# Mutating a minibinder against 16522_t:CDS:1

An arginine, long and positively charged, stands out among the methionines, histidines and small polar residues on a helical surface of 16522_t:CDS:1, a protein from Funneliformis geosporum. Here a 64-residue minibinder is mutated against this target, and each mutant is compared with the working design, the best one so far. All structures and binding outcomes come from a model, and none is measured.

Target, possibly one domain of the protein: MKNRWMSELEMIKQNPGQSVSDYAQKFKMLMQRVDTTGGFGQHYIISKFIRGLSPHLMTMVVGHSPQTLDAAITKAKEIETGFTIAQPVQQQQ

Starting binder: SDPDLSIMTREQLLRVIENSREQIAITSKTIEDYLDAGDDGVADDIEWVKVLKRIIKLAEEALQ

## Leu5 to Asp and Ile26 to Tyr

Changing Leu5 to Asp in the binder's opening loop and Ile26 to Tyr in its first helix is predicted to be deleterious. Neither the start nor the mutant can be placed reliably on the target, so contacts cannot explain why. The start remains the working design.

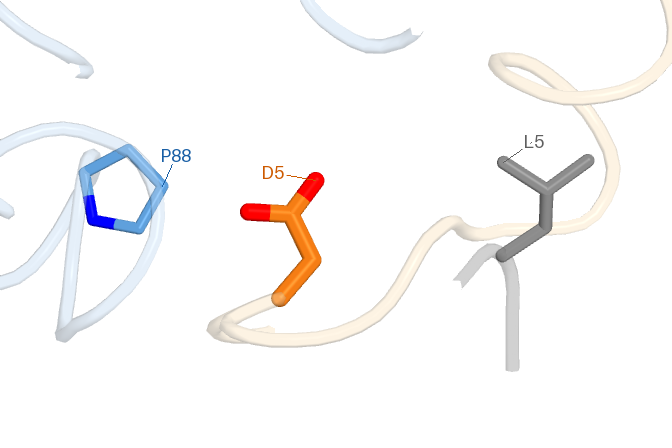
Leu5 to Asp near target Pro88, with the old binder overlaid on the new pose (old side chain gray, new one orange, target residues blue). These views use one predicted model apiece and draw its polar contacts as dashes; some don't hold up in repeat predictions, and the text doesn't count them.

## Arg15 to Lys and Asp45 to Asn

With Arg15 to Lys in the first helix and Asp45 to Asn in the second, predicted binding is stronger. The binder now takes a defined position, where Lys15 grazes target Gly63 and Asn45 has no lasting partner. These sparse contacts do not explain the gain. Both mutations are carried forward.

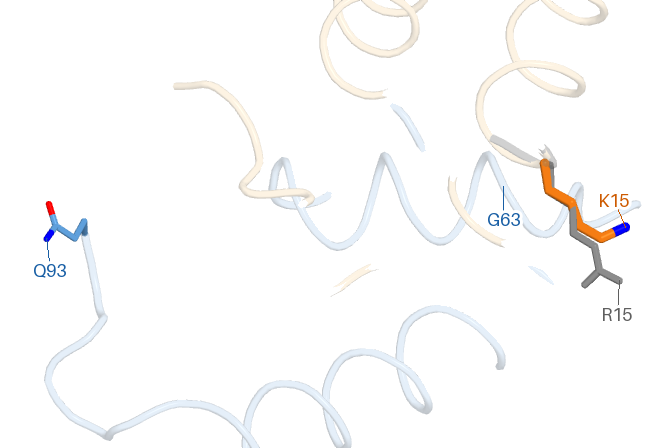
Arg15 to Lys, with target Gly63 and Gln93.

## Gln23 to Lys and Asp44 to Glu

The calculation strongly disfavors Gln23 to Lys with Asp44 to Glu. In the working design, Gln23 hydrogen-bonds to target His43, while Asp44, on the second helix, hydrogen-bonds to target Tyr44 and forms salt bridges with target Lys48 and Arg51. The mutant has no dependable placement. Glutamate keeps the charge but may reach too far, and lysine cannot accept a hydrogen bond as glutamine can.

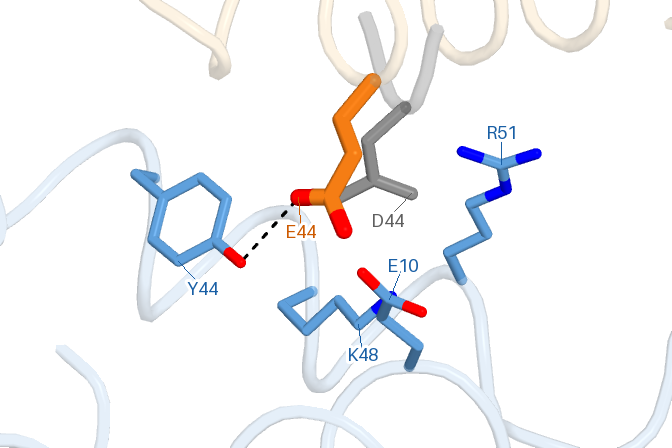
Asp44 to Glu, with target Glu10, Tyr44, Lys48 and Arg51.

## Ser1 to Gly and Ser20 to Asp

The mutant carrying Ser1 to Gly and Ser20 to Asp is expected to be a much weaker binder. Terminal Ser1 brushes target Pro55, and Ser20, on the first helix, brushes target Val62. The binding mode becomes uncertain, perhaps because a charge is costly beside a nonpolar valine.

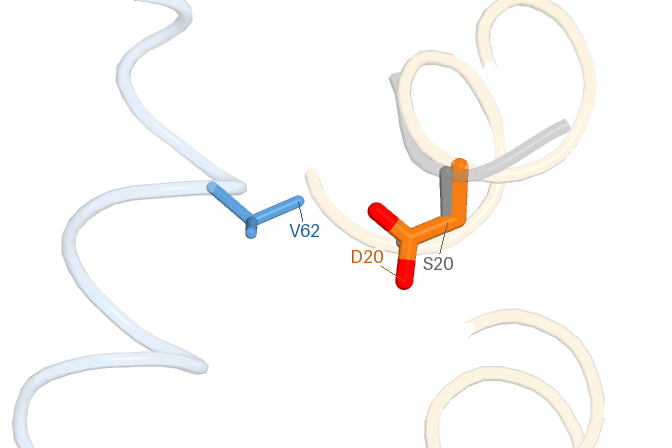
Ser20 to Asp beside target Val62, overlaid on the earlier pose.

## Ser20 to Asn and Glu47 to Gln

Predicted binding is much weaker with Ser20 to Asn and Glu47 to Gln. The original residues only skim target Val62 and Arg51, respectively, yet the mutant finds no clear position. Position 20 may have little room, or neutralizing Glu47 on the second helix may remove an attraction to the arginine.

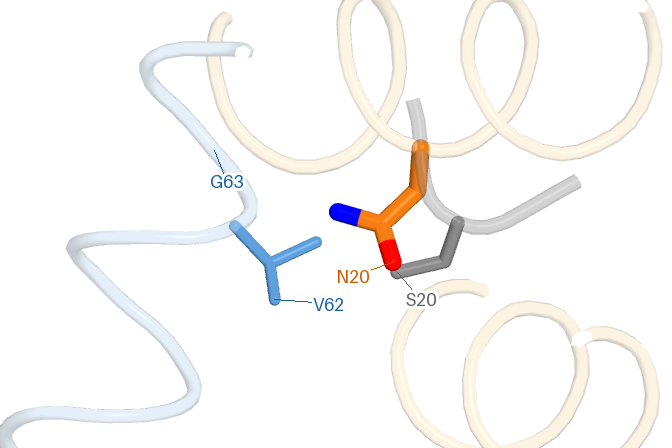
Ser20 to Asn, with target Val62 and Gly63.

## Lys15 to Tyr and Glu47 to Asn

Together, Lys15 to Tyr and Glu47 to Asn are predicted to be highly deleterious. Their light contacts with target Gly63 and Arg51 give way to an unresolved arrangement. A rigid ring may fit less easily than a flexible lysine, and position 47 again loses its charge.

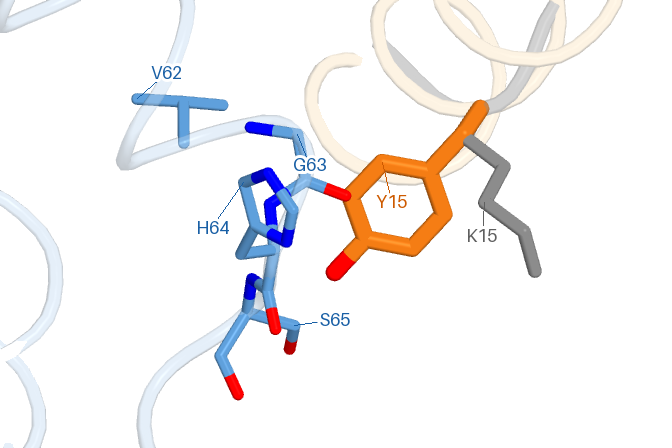
Lys15 to Tyr near target Val62 through Ser65, overlaid on the earlier pose.

## Asn19 to Val and Gln23 to Thr

Asn19 to Val with Gln23 to Thr is disfavored by the calculation. On the first helix, Asn19 hydrogen-bonds to the backbone of target Gly63 and rests against target Ser65, while Gln23 bonds to target His43. The mutant docks ambiguously. Valine's side chain cannot hydrogen-bond, threonine may be too short, and both are beta-branched, which helices tolerate poorly.

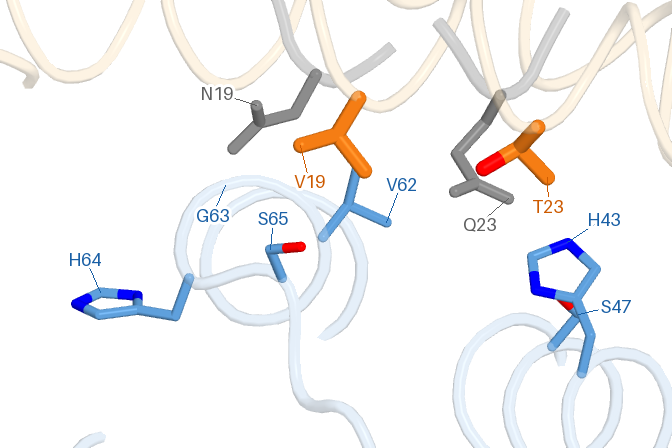
Asn19 to Val and Gln23 to Thr, with target His43, Ser47, Gly63 and Ser65.

## Asp4 to Gly and Glu47 to Asp

A much weaker binder is expected from Asp4 to Gly and Glu47 to Asp. Asp4 has a backbone hydrogen bond with target His56, whereas the mutant's contacts cannot be assigned. Glycine may loosen the loop, and the shorter acid may fall short of target Arg51.

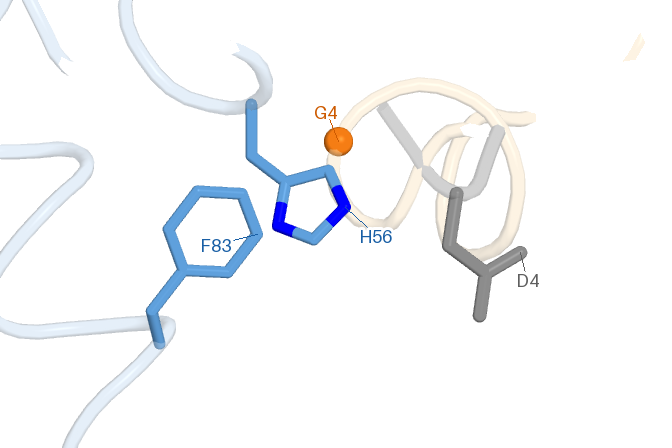
Asp4 to Gly near target His56 and Phe83, overlaid on the earlier pose.

## Ser1 to Arg and Pro3 to Ser

Ser1 to Arg plus Pro3 to Ser is strongly disfavored by the calculation. Pro3 lies against target Pro55, which Ser1 just reaches. The mutant lacks a settled position, possibly because serine supplies neither proline's rigidity nor its nonpolar surface.

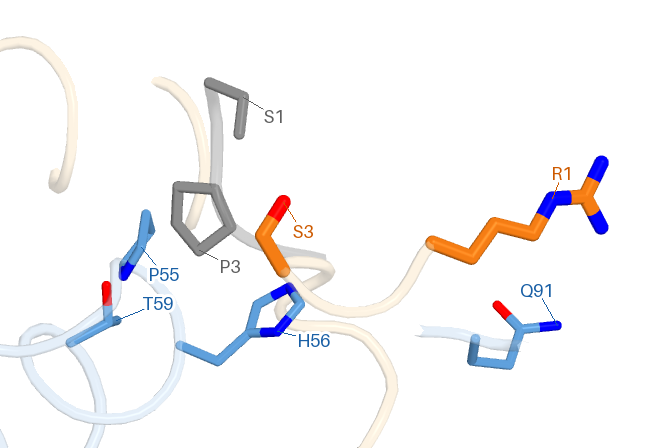
Ser1 to Arg and Pro3 to Ser near target Pro55, His56 and Thr59, overlaid on the earlier pose.

## Asn19 to Glu and Ile26 to His

After Asn19 to Glu and Ile26 to His, predicted binding is much weaker. No reliable complex emerges. Charged glutamate cannot donate a hydrogen bond to the backbone of target Gly63, and histidine may not reproduce the packing of Ile26 against target His43.

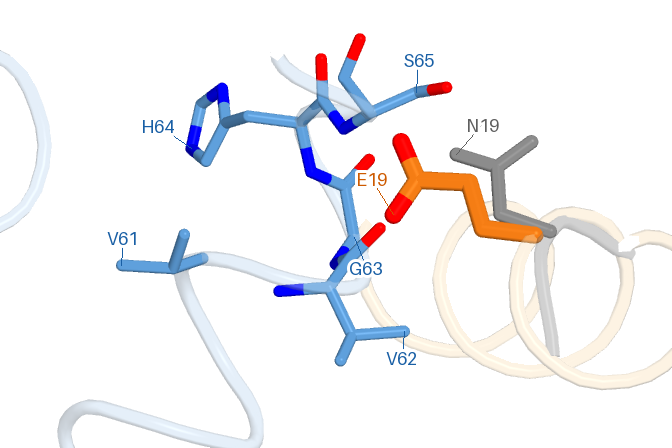
Asn19 to Glu near target Val61 through Ser65, overlaid on the earlier pose.

## Asp2 to Lys and Lys15 to Asn

The combination of Asp2 to Lys and Lys15 to Asn is predicted to be deleterious. The old residues make only glancing contact with target Pro55 and Gly63, and the mutant's placement is uncertain, so the contacts leave this result unexplained.

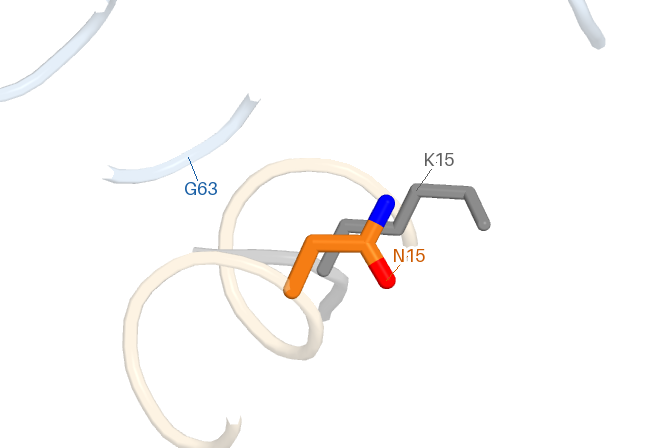
Lys15 to Asn beside target Gly63.

## Gln23 to Glu and Trp48 to His

With Gln23 to Glu and Trp48 to His, the mutant is expected to be a far weaker binder. Trp48, on the second helix, covers target Ser47, Arg51 and Val62. A smaller, more polar ring probably covers them less well, while glutamate alters the partner of target His43. Either could account for the loss of a defined binding mode.

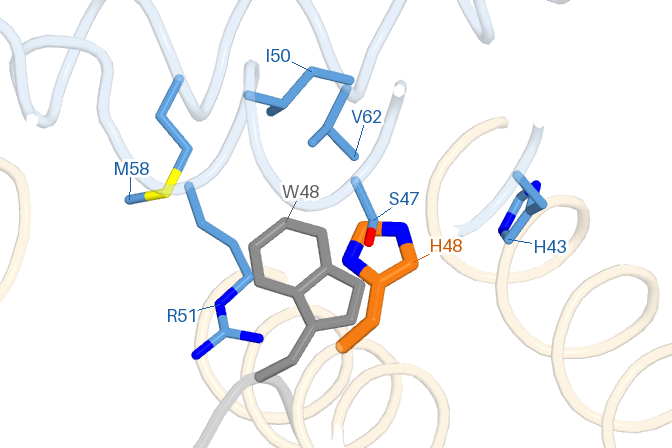
Trp48 to His, with target Ser47, Ile50, Arg51, Met58 and Val62.

## Asn19 to Trp and Thr30 to Arg

Asn19 to Trp with Thr30 to Arg, both in the first helix, is predicted to be highly beneficial. The binder shifts, and position 19 leaves target Gly63 and Ser65 to lie against Ser47, Ile50 and Val62, hydrogen-bonding to Ser47. Tryptophan suits such a patch because it combines a broad nonpolar face with a hydrogen-bond donor. Arg30 only grazes target Glu10, where threonine had no lasting contact.

Elsewhere, binder Ile7 meets target Met60, and binder Gln12 engages target Gly63 and His64. Binder Val16, Ile26 and Asp44 lose contacts with target Thr59, His43 and Tyr44, respectively. Trp19 has the richer contacts, but neither mutation is tested alone. Both enter the working design.

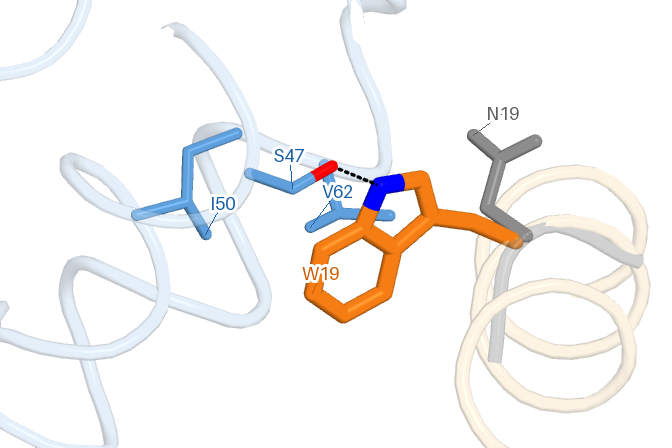
Asn19 to Trp with target Ser47, Ile50 and Val62, the old binder overlaid on the new pose.

## Asp4 to Tyr and Ile7 to Val

The calculation strongly disfavors Asp4 to Tyr with Ile7 to Val. Tyrosine lies against target His56 and Phe83, where aspartate only brushed His56. However, the shorter valine scarcely reaches target Met60, and binder Pro3 lets go of target Pro55 and Thr59. One improved contact apparently cannot repay losses along the rest of the loop.

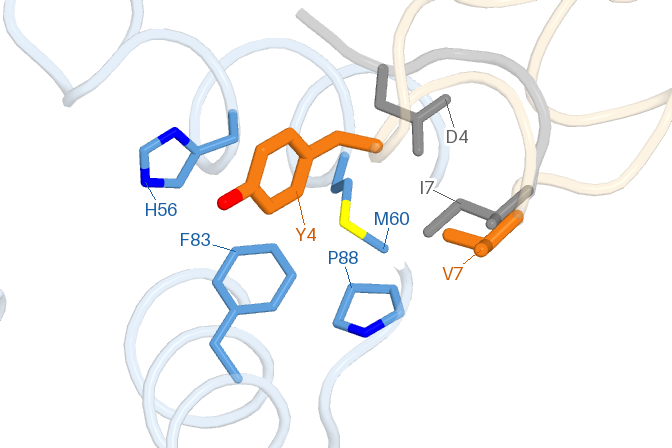
Asp4 to Tyr and Ile7 to Val, with target His56, Met60 and Phe83.

## Pro3 to Val and Arg30 to Gln

Predicted binding is far weaker for Pro3 to Val with Arg30 to Gln. Pro3 rests on target Pro55 and Thr59, and Arg30 skims target Glu10, but the mutant cannot be positioned with confidence. As with serine, losing proline's ring may unsettle the loop.

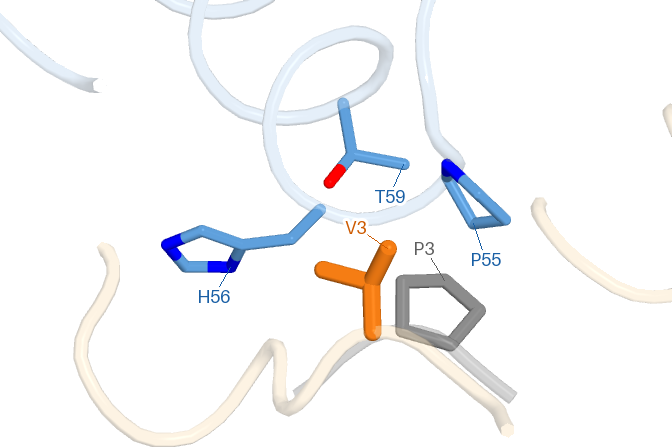
Pro3 to Val near target Pro55, His56 and Thr59, overlaid on the earlier pose.

## Ile46 to Glu and Trp48 to Phe

The second-helix pair Ile46 to Glu and Trp48 to Phe is favored by the calculation. Position 46 has no persistent target contact before or after, and Phe48 keeps tryptophan's packing against target Arg51 and Met58. Binder Trp19 gains target Met58 and binder Asp44 gains target Met11, although Pro3 loses target Pro55. A smaller ring that stays nonpolar, unlike histidine, may leave Trp19 room to settle. Both mutations are kept.

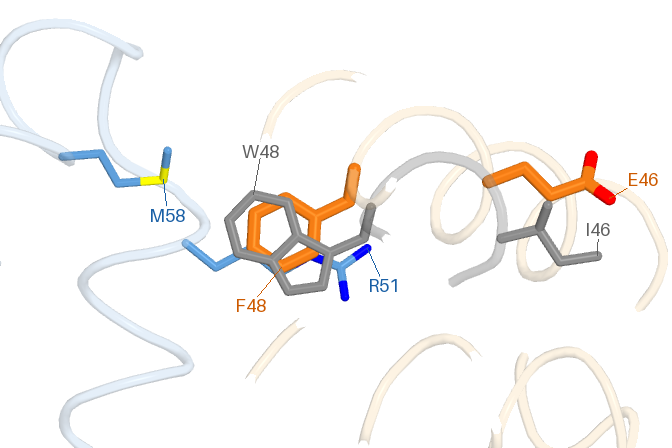
Trp48 to Phe and Ile46 to Glu, with target Arg51 and Met58.

## Val16 to Ala and Asp40 to Asn

Changing Val16 to Ala and Asp40 to Asn is expected to give a much weaker binder. Val16, on the first helix, sits against target Thr59 and Val62, while Asp40, on the second, just reaches target Met11. The mutant has no clear placement, plausibly because alanine leaves a gap.

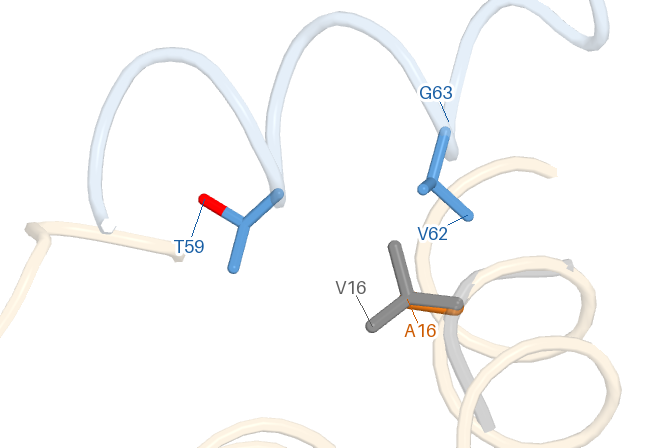
Val16 to Ala near target Thr59, Val62 and Gly63, overlaid on the earlier pose.

## The resulting design

The best design carries Arg15 to Lys, Asn19 to Trp, Thr30 to Arg, Asp45 to Asn, Ile46 to Glu and Trp48 to Phe. Its interface is modelled with confidence, and its predicted binding is far stronger than that of the start.

Final binder: SDPDLSIMTREQLLKVIEWSREQIAITSKRIEDYLDAGDDGVADNEEFVKVLKRIIKLAEEALQ

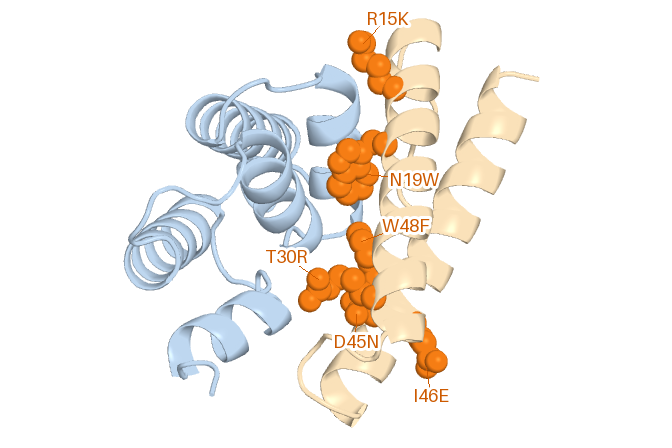
The final complex, with the target pale blue, the binder pale orange and the mutated side chains as orange spheres.

## What this target wants from a binder

The predictions favor an aromatic center: tryptophan at binder position 19 against target Ser47, Ile50, Met58 and Val62, and phenylalanine at 48 against target Arg51 and Met58. Beside it, the binder's nonpolar Pro3, Leu5, Ile7, Met8 and Val16 cover the patch around target Thr59 and Met60.

They also favor polar partners around that center. Target Arg51 takes a salt bridge from binder Asp44 and a hydrogen bond from Asn45. Binder Lys15, Glu22 and Gln23 hydrogen-bond to target Ser65, His43 and Ser47, respectively.

Disfavored mutants include those that replace binder Pro3, Ser20, Gln23 or Glu47, shrink Ile7 or Val16, lengthen Asp44, or put histidine at 48. Because every mutation comes paired with another, each of these cautions is an inference.